# Substitutions in a minibinder for Craniofacial development protein 2-like

The target is Craniofacial development protein 2-like, from Nicotiana.

Target sequence: MVIKLVVGGFTLNIISAYAPQAGMDEEVKRHFWEDLDEMVRGIPHTEKLFIGGDFNGHIGTTSRGYDDVHGGFGFGDRNGGGTYLLDFARAFDLMIANSSFPKKREHLVTFRSSVGETQIDYLLCKKSDRGLCTDCKVISSENLSTLHRLLVMDHEIMRKRRKRTMYSQHRINWGA

Starting binder sequence: MSYLRVELERLSEDTKRLRVINADEKGNPLTNPITIDITEKDGKIKVTIYFSSKPQIGKVTVYR

The predicted pose of the binder on its target:
Amino acid sequence: MVIKLVVGGFTLNIISAYAPQAGMDEEVKRHFWEDLDEMVRGIPHTEKLFIGGDFNGHIGTTSRGYDDVHGGFGFGDRNGGGTYLLDFARAFDLMIANSSFPKKREHLVTFRSSVGETQIDYLLCKKSDRGLCTDCKVISSENLSTLHRLLVMDHEIMRKRRKRTMYSQHRINWGA
Amino acid sequence: MSYLRVELERLSEDTKRLRVINADEKGNPLTNPITIDITEKDGKIKVTIYFSSKPQIGKVTVYR
Repeated sequence: MVIKLVVGGFTLNIISAYAPQAGMDEEVKRHFWEDLDEMVRGIPHTEKLFIGGDFNGHIGTTSRGYDDVHGGFGFGDRNGGGTYLLDFARAFDLMIANSSFPKKREHLVTFRSSVGETQIDYLLCKKSDRGLCTDCKVISSENLSTLHRLLVMDHEIMRKRRKRTMYSQHRINWGA
Repeated sequence: MSYLRVELERLSEDTKRLRVINADEKGNPLTNPITIDITEKDGKIKVTIYFSSKPQIGKVTVYR
């Protein structure tokens, strides 16, 4: 699902993704990643991009080999599905927001079942916007009636007026 | 066939909430909503995005 919003002269593209489970055929998994690839390639580089969803993969606790997209605050052990996501993020100059902030276990786990807890839901944003992503965490009290928990990202789209040398060209023309 | 249900709510003078939900022909939700809060104040725009998923009979797929 793709949502396109225009806010304050900025265009925001929000993609909701649901990857096939790890046990599905490789053709099904390839088709998912090809569709996501094509969708992201269709988004102008000048526009904001947010990708969130269930990727059915584990990016692992550390950034090992993926320091450019993984912030080093993951969970569990990396698997093949997690590697696909990390490769995808690298290809599109994205970062994984919920790997980018030190959090307690309860704010990293996105999925709980009778057999265990894991991280399979992720939020991605443009690497160039890393400084605008102010937080990303799991919240427990907002769980719906599912085994998945609510993943929340706070992201600033526009900073206040640009910081420049005070009283230069900006102030001089105020009365013209 | 599935449909997109879009809900817009003003949470405060500065904040609006958008919810987007896949729904069936009767309007029953097929997925948990994507919720997006937009705050515009003092020349600053902040976005808060809430993602969740649930097991469903149908599927949520990547859109073109």

All structures and binding effects here are computed rather than measured, and may be mistaken.

## Step 1

What does R64L, at the binder's C-terminus, do to the starting design?

Prediction: A large predicted gain. Arg64 only grazes target Glu38 and Met39, whereas Leu64 lies against target Leu5 and Val7 and forms a backbone hydrogen bond with Val6. The pose shifts, and binder Ile38 moves from target Val7 to Leu5. Leucine probably suits this nonpolar patch better than a charged side chain does. This variant becomes the parent, the design on which further substitutions are made.

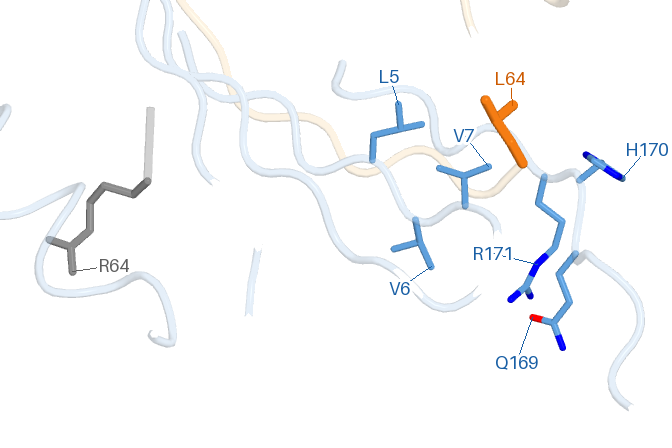
R64L near target Leu5, Val6 and Val7, with the old binder laid onto the new pose (old side chain gray, new orange, target residues blue). Only one of the repeated predictions is pictured each time, with dashes for its possible hydrogen bonds; only those that persist from model to model count as bonds in the text.

## Step 2

Both E40D and K46R preserve charge. Do they matter?

Prediction: Computed affinity is about the same, so the parent stays. In binder strand 3, the shorter Asp40 keeps the salt bridge to target Arg159 but gives up contact with Val7. In strand 4, Arg46 forms a salt bridge with target Glu156, which lysine scarcely reached. These changes may be small or may cancel.

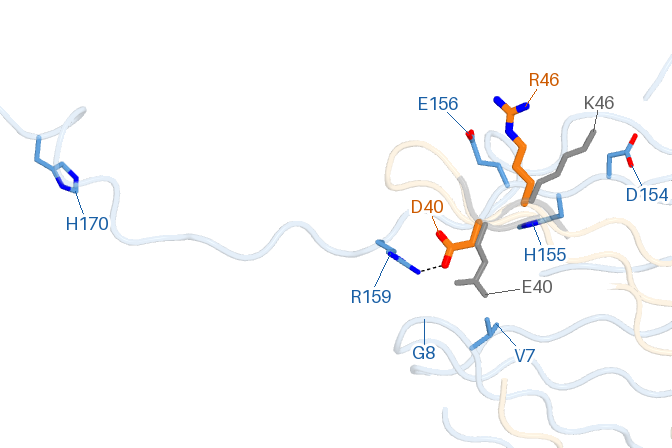
E40D and K46R with target Val7, Glu156 and Arg159.

## Step 3

What follows when S52A removes a hydroxyl from a binder loop?

Prediction: The calculation has no real preference. Ser52 rests against target Leu144, while Ala52 only brushes target Leu150, suggesting that the serine's contact contributes little. The parent is kept.

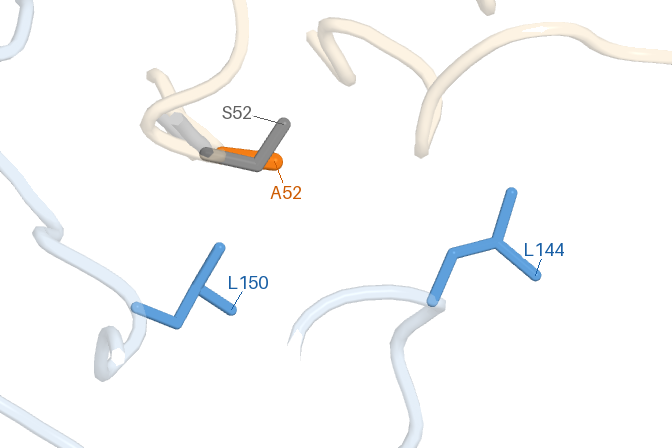
S52A beside target Leu144 and Leu150.

## Step 4

How does the binder fare with V6M in strand 1 and I49W in strand 4?

Prediction: Predicted affinity is lower, and the pair is dropped. Binder position 6 has no lasting target contact in either form. Ile49 sits against target Phe50, and Trp49 also reaches Ile14, Gly52 and Leu123, among others. However, binder Ile36, Val47 and Phe51 lose contact with target Ile3, Leu12 and Ser16, respectively. The bulky indole may displace its neighbors, though its effect cannot be separated from that of V6M.

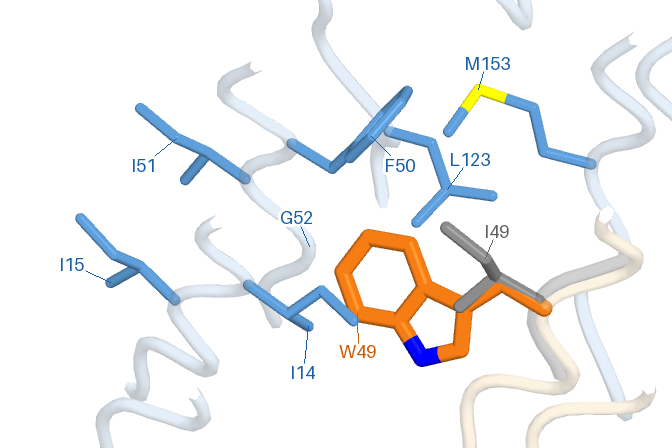
I49W among target Ile14, Phe50, Leu123 and Met153.

## Step 5

What happens when I36W in strand 3 accompanies F51R in strand 4?

Prediction: The pair is strongly disfavored by the calculation, and the parent stands. Binder Ile36 normally meets target Ile3 and Ile14, while Phe51 lies against target Ser16, Gly52 and Leu123. The variant cannot be placed reliably, so its contacts are unknown. Crowding at position 36 or a partly buried charge at 51 could be responsible.

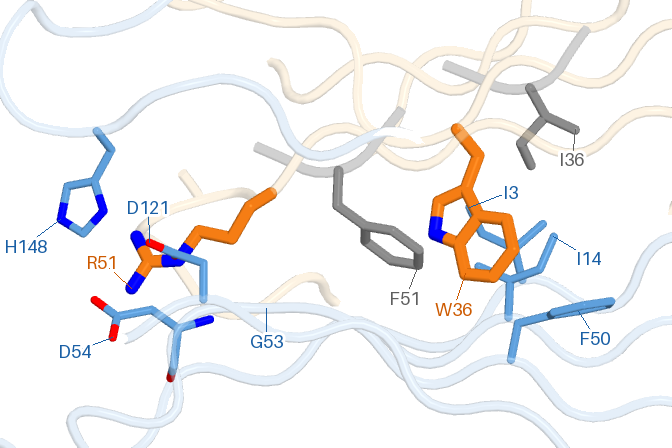
F51R and I36W laid onto the parent's pose, near target Ile3, Ile14, Asp54 and Asp121.

## Step 6

What is the effect of I21F in strand 2 together with I57T in a loop?

Prediction: Predicted affinity is higher, and both substitutions enter the parent. Binder position 21 makes no consistent target contact, and position 57 only skims target Met1, before and after. Elsewhere, binder Ile45 and Val47 gain packing against target Ile157, while contacts with target Met158 and Arg159 are lost. The contacts offer no clear explanation.

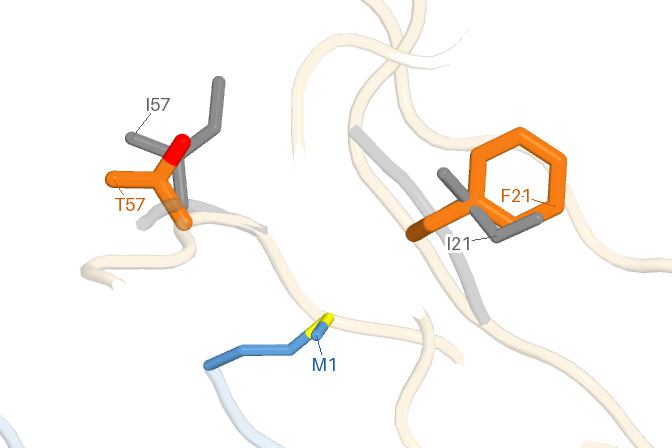
I57T and I21F, shown with target Met1.

## Step 7

T48V swaps a hydroxyl for a methyl group in strand 4. What results?

Prediction: Modelled affinity is essentially unchanged. Thr48 hydrogen-bonds to target Asp154, whereas Val48 cannot and has only a glancing contact with target Val152. That hydrogen bond appears dispensable, perhaps because water can replace it. The parent keeps threonine.

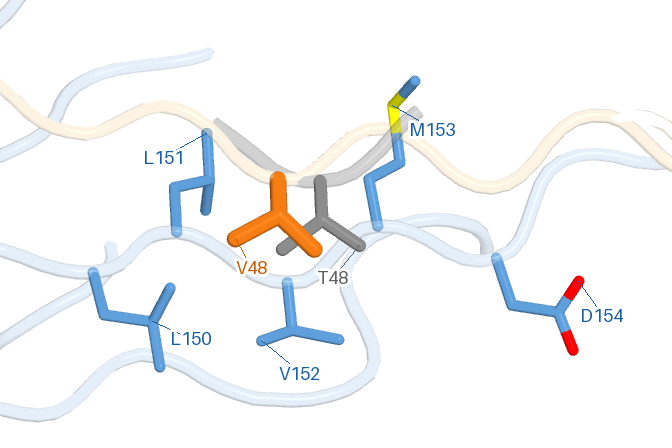
T48V opposite target Val152 and Asp154.

## Step 8

How does L4W, in strand 1, compare with the parent?

Prediction: It brings a large predicted loss and is discarded. Both leucine and tryptophan contact target Met1, but binder Ile36, Glu40 and Val47 lose their packing against target Ile3, Val7 and Ile157, respectively. The larger ring plausibly disturbs the fit well beyond its own site.

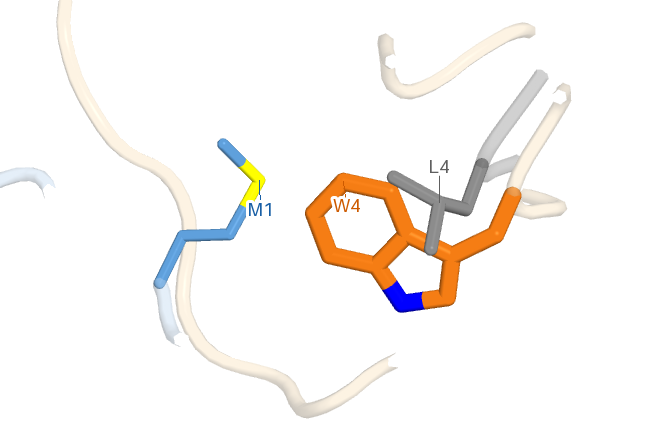
L4W next to target Met1.

## Step 9

What comes of replacing an aromatic ring in strand 5 through Y63V?

Prediction: The two designs come out about level in the calculation. Val63 touches target Val6 as Tyr63 does, so a small side chain seems sufficient here. The parent is unchanged.

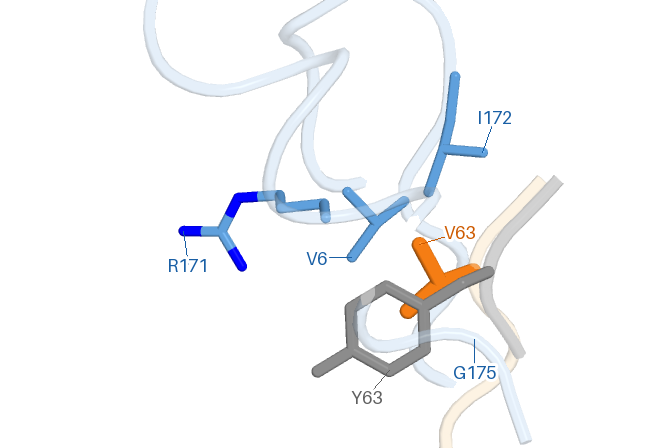
Y63V with target Val6, Arg171 and Ile172.

## Step 10

One position along the same strand, what does V62E do?

Prediction: The calculation disfavors it, so Val62 stays. Glu62 retains the backbone hydrogen bonds to target Lys4 and Val6 and the contact with Leu5. Other binder residues rearrange around target Leu5, and binder Ile45 and Val47 let go of target Ile157. A likely cost is holding a carboxylate against a nonpolar side chain, even with strand pairing intact.

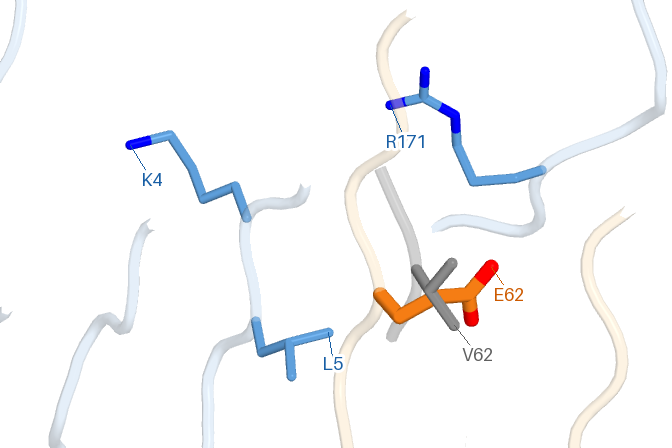
V62E near target Lys4, Leu5 and Arg171.

## Step 11

How does the design respond to I34P in strand 3 with V60S in strand 5?

Prediction: Predicted affinity is far lower, and neither is kept. In the parent, Ile34 contacts target Ile3 and Ser16, while Val60 also covers target Ile3 and pairs with the backbone of Val2 and Lys4. No trustworthy bound structure emerges for the variant. Proline lacks the amide hydrogen used in sheet pairing, and serine offers less nonpolar surface, so either could be at fault.

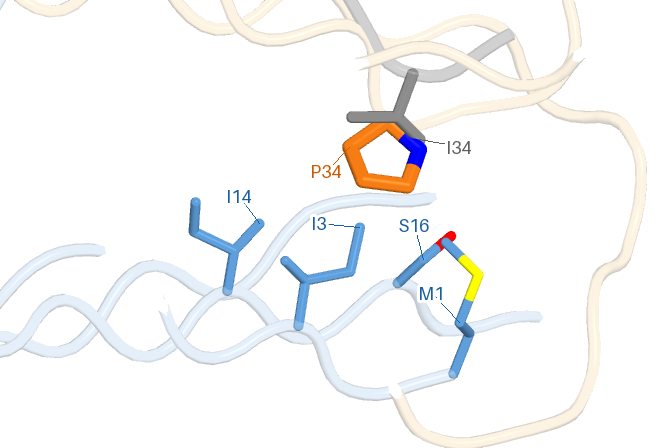
I34P with target Met1, Ile3, Ile14 and Ser16.

## Step 12

What do the polar substitutions N32H and T61N change?

Prediction: Computed affinity hardly moves, and the parent is retained. In a binder loop, Asn32 is marginally in reach of target Thr146, and His32 has no regular partner. In strand 5, Asn61 lies against target Lys4 just as threonine does. Both sites appear to tolerate these replacements.

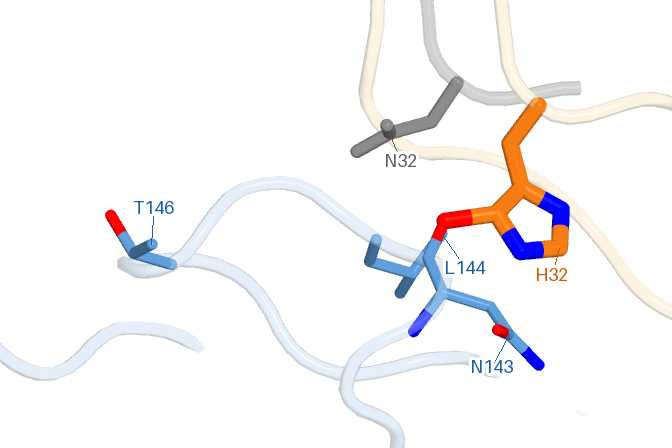
N32H near target Asn143, Leu144 and Thr146.

## Step 13

What is the outcome of V47I in strand 4 plus Q56V in a loop?

Prediction: A predicted loss, so both are set aside. Ile47 keeps valine's contact with target Leu12 and its backbone bond to His155, but loses Ile157. Val56 still touches target Met1, without the backbone hydrogen bond that glutamine made. A beta-branched residue may suit this loop poorly, although either substitution could carry the cost.

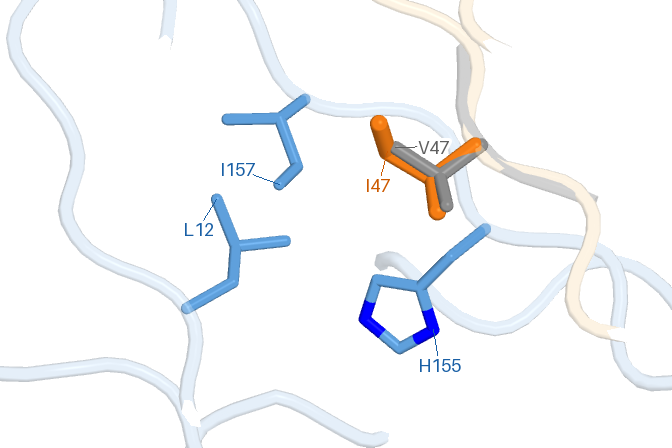
V47I among target Leu12, His155 and Ile157.

## Step 14

L18F puts an aromatic ring on strand 2. How does it fare?

Prediction: Predicted affinity is lower, and Leu18 remains. Leucine lightly touches target Leu5, whereas phenylalanine finds no steady partner on the target. Binder Ile36 gains contact with target Leu5, but binder Ile38, Glu40 and Ile45 lose target Leu5, Val7 and Gly8, respectively. The effect is probably indirect, through repacking of the binder.

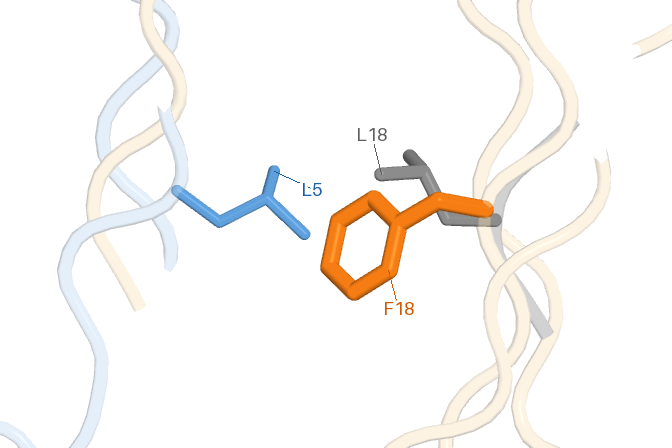
L18F and target Leu5.

## Step 15

What happens with F51Y in strand 4 and Q56R in the following loop?

Prediction: The pair is favored by the calculation and joins the parent. Tyr51 keeps phenylalanine's contacts with target Gly52, Leu123 and Leu151, trades Ile14 for Gly53 and Asp121, and hydrogen-bonds to the backbone of Ala17 and Asp54. Arg56 holds target Met1 as glutamine did and adds a hydrogen bond to Ser16. Binder Ser53 also gains a bond to target Asp54. Both new side chains seem to satisfy polar groups while preserving packing, and this step cannot divide the credit.

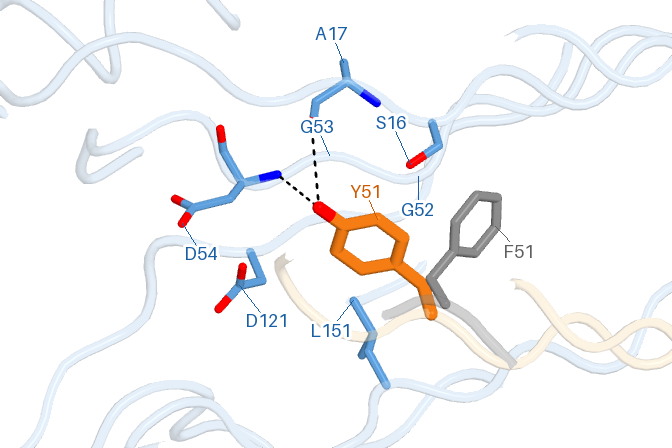
F51Y among target Ala17, Gly52, Asp54 and Asp121.

## Step 16

S52E and K54A make that loop more negative. What follows?

Prediction: The predicted loss is large, and the parent stays. Ser52 only brushes target Arg149 and Leu150, as Lys54 does target Ser16 and Tyr18, and neither replacement makes a lasting contact. Farther away, binder Leu4 loses target Met1 and binder Leu64 loses target Leu5. Altered loop shape or charge may matter, but the local contacts do not explain so large an effect.

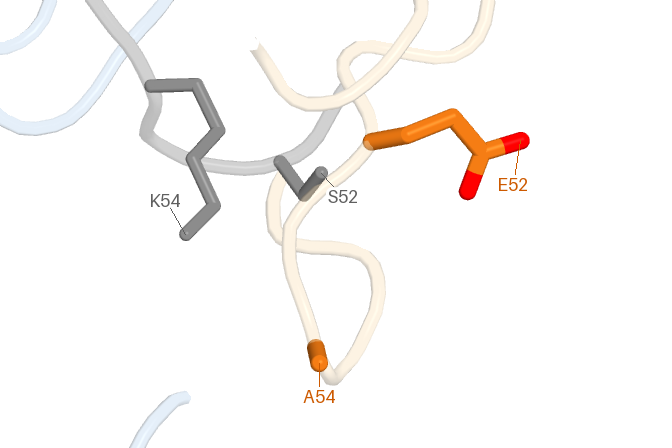
S52E and K54A, with the old binder laid onto the new pose and no target residue close enough to draw.

## Step 17

What does R56T do by itself?

Prediction: It is disfavored by the calculation, so Arg56 is kept. Arginine packs against target Met1, bonds to its backbone and hydrogen-bonds to Ser16, while threonine scarcely meets either residue. Binder Tyr51 also loses target Leu123. As with valine in step 13, a short, branched side chain seems ill suited to this position.

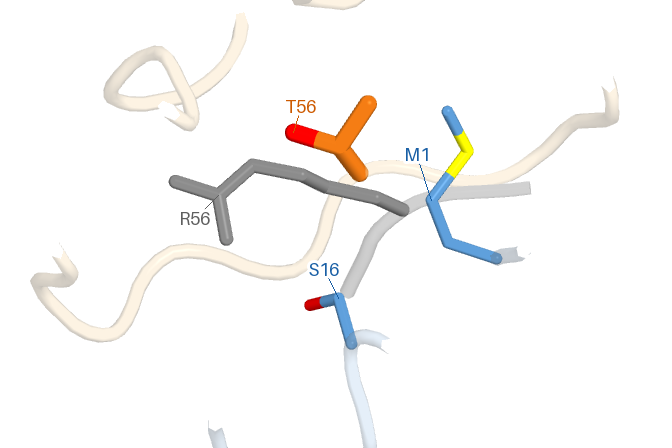
R56T beside target Met1 and Ser16.

## Step 18

How do V47I and Y51F, both in strand 4, perform together?

Prediction: Predicted affinity is lower, and the parent is retained. Ile47 keeps valine's contacts and this time adds target Ile157. Phe51 touches target Ile14 and Ile51 but lacks tyrosine's hydrogen bonds to Ala17 and Asp54, and binder Ser53 loses its bond to target Asp54. This suggests a role for the hydroxyl, though V47I also features in the predicted loss of step 13 and may share the blame.

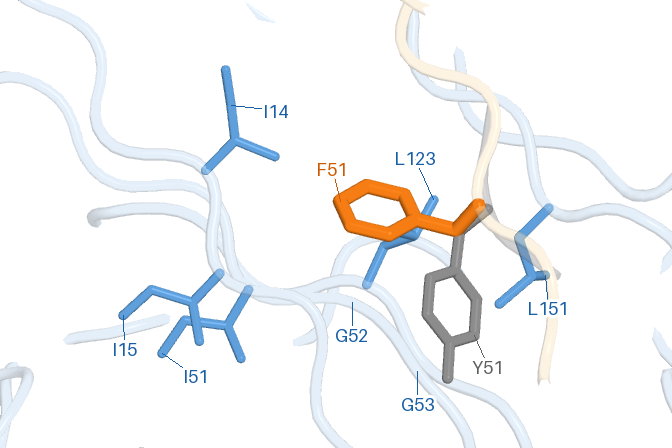
Y51F among target Ile14, Ile51, Gly52 and Leu123.

## The resulting design

The best design in the series is that of step 15. It carries I21F, F51Y, Q56R, I57T and R64L, has a confidently modelled interface, and shows far higher predicted affinity than the start.

Final sequence: MSYLRVELERLSEDTKRLRVFNADEKGNPLTNPITIDITEKDGKIKVTIYYSSKPRTGKVTVYL

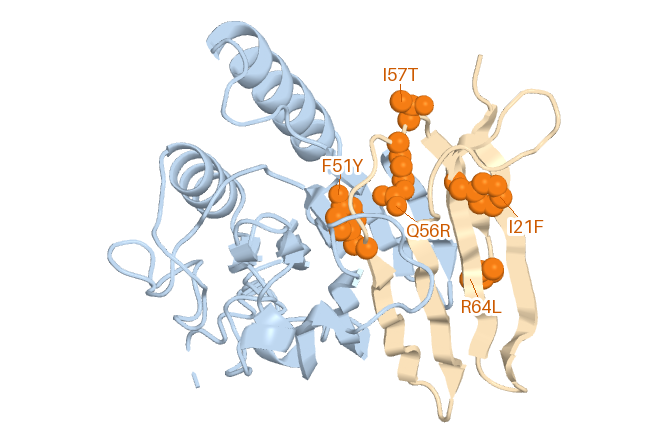
The final complex, with the target pale blue, the binder pale orange and side chains that differ from the start as orange spheres.

## What this target wants from a binder

The predictions favor a binder that pairs backbones with two target strands. Binder positions 45, 47, 49 and 51 run along target Leu151 to Ile157, and positions 58, 60, 62 and 64 along target Val2 to Val6. Moderately sized aliphatic side chains, including binder Leu4, Ile34, Ile36, Val47, Ile49, Val60 and Val62, cover the adjoining nonpolar surface. Leucine at 64, against target Leu5 and Val7, gives the clearest single predicted gain.

Near target Ser16, Ala17 and Asp54, the calculation favors side chains that both pack and hydrogen-bond: binder Arg56 and probably Tyr51, which is never changed alone. The substitutions tried at binder positions 32, 40, 46, 48, 61 and 63 make little predicted difference.

The predictions argue against aromatic bulk at binder positions 4 and 18, a negative charge at 62 and threonine at 56. On the weaker evidence of paired substitutions, they also discourage tryptophan at 36 or 49, arginine at 51, proline at 34, serine at 60, isoleucine at 47 and a more negative loop at 52 and 54.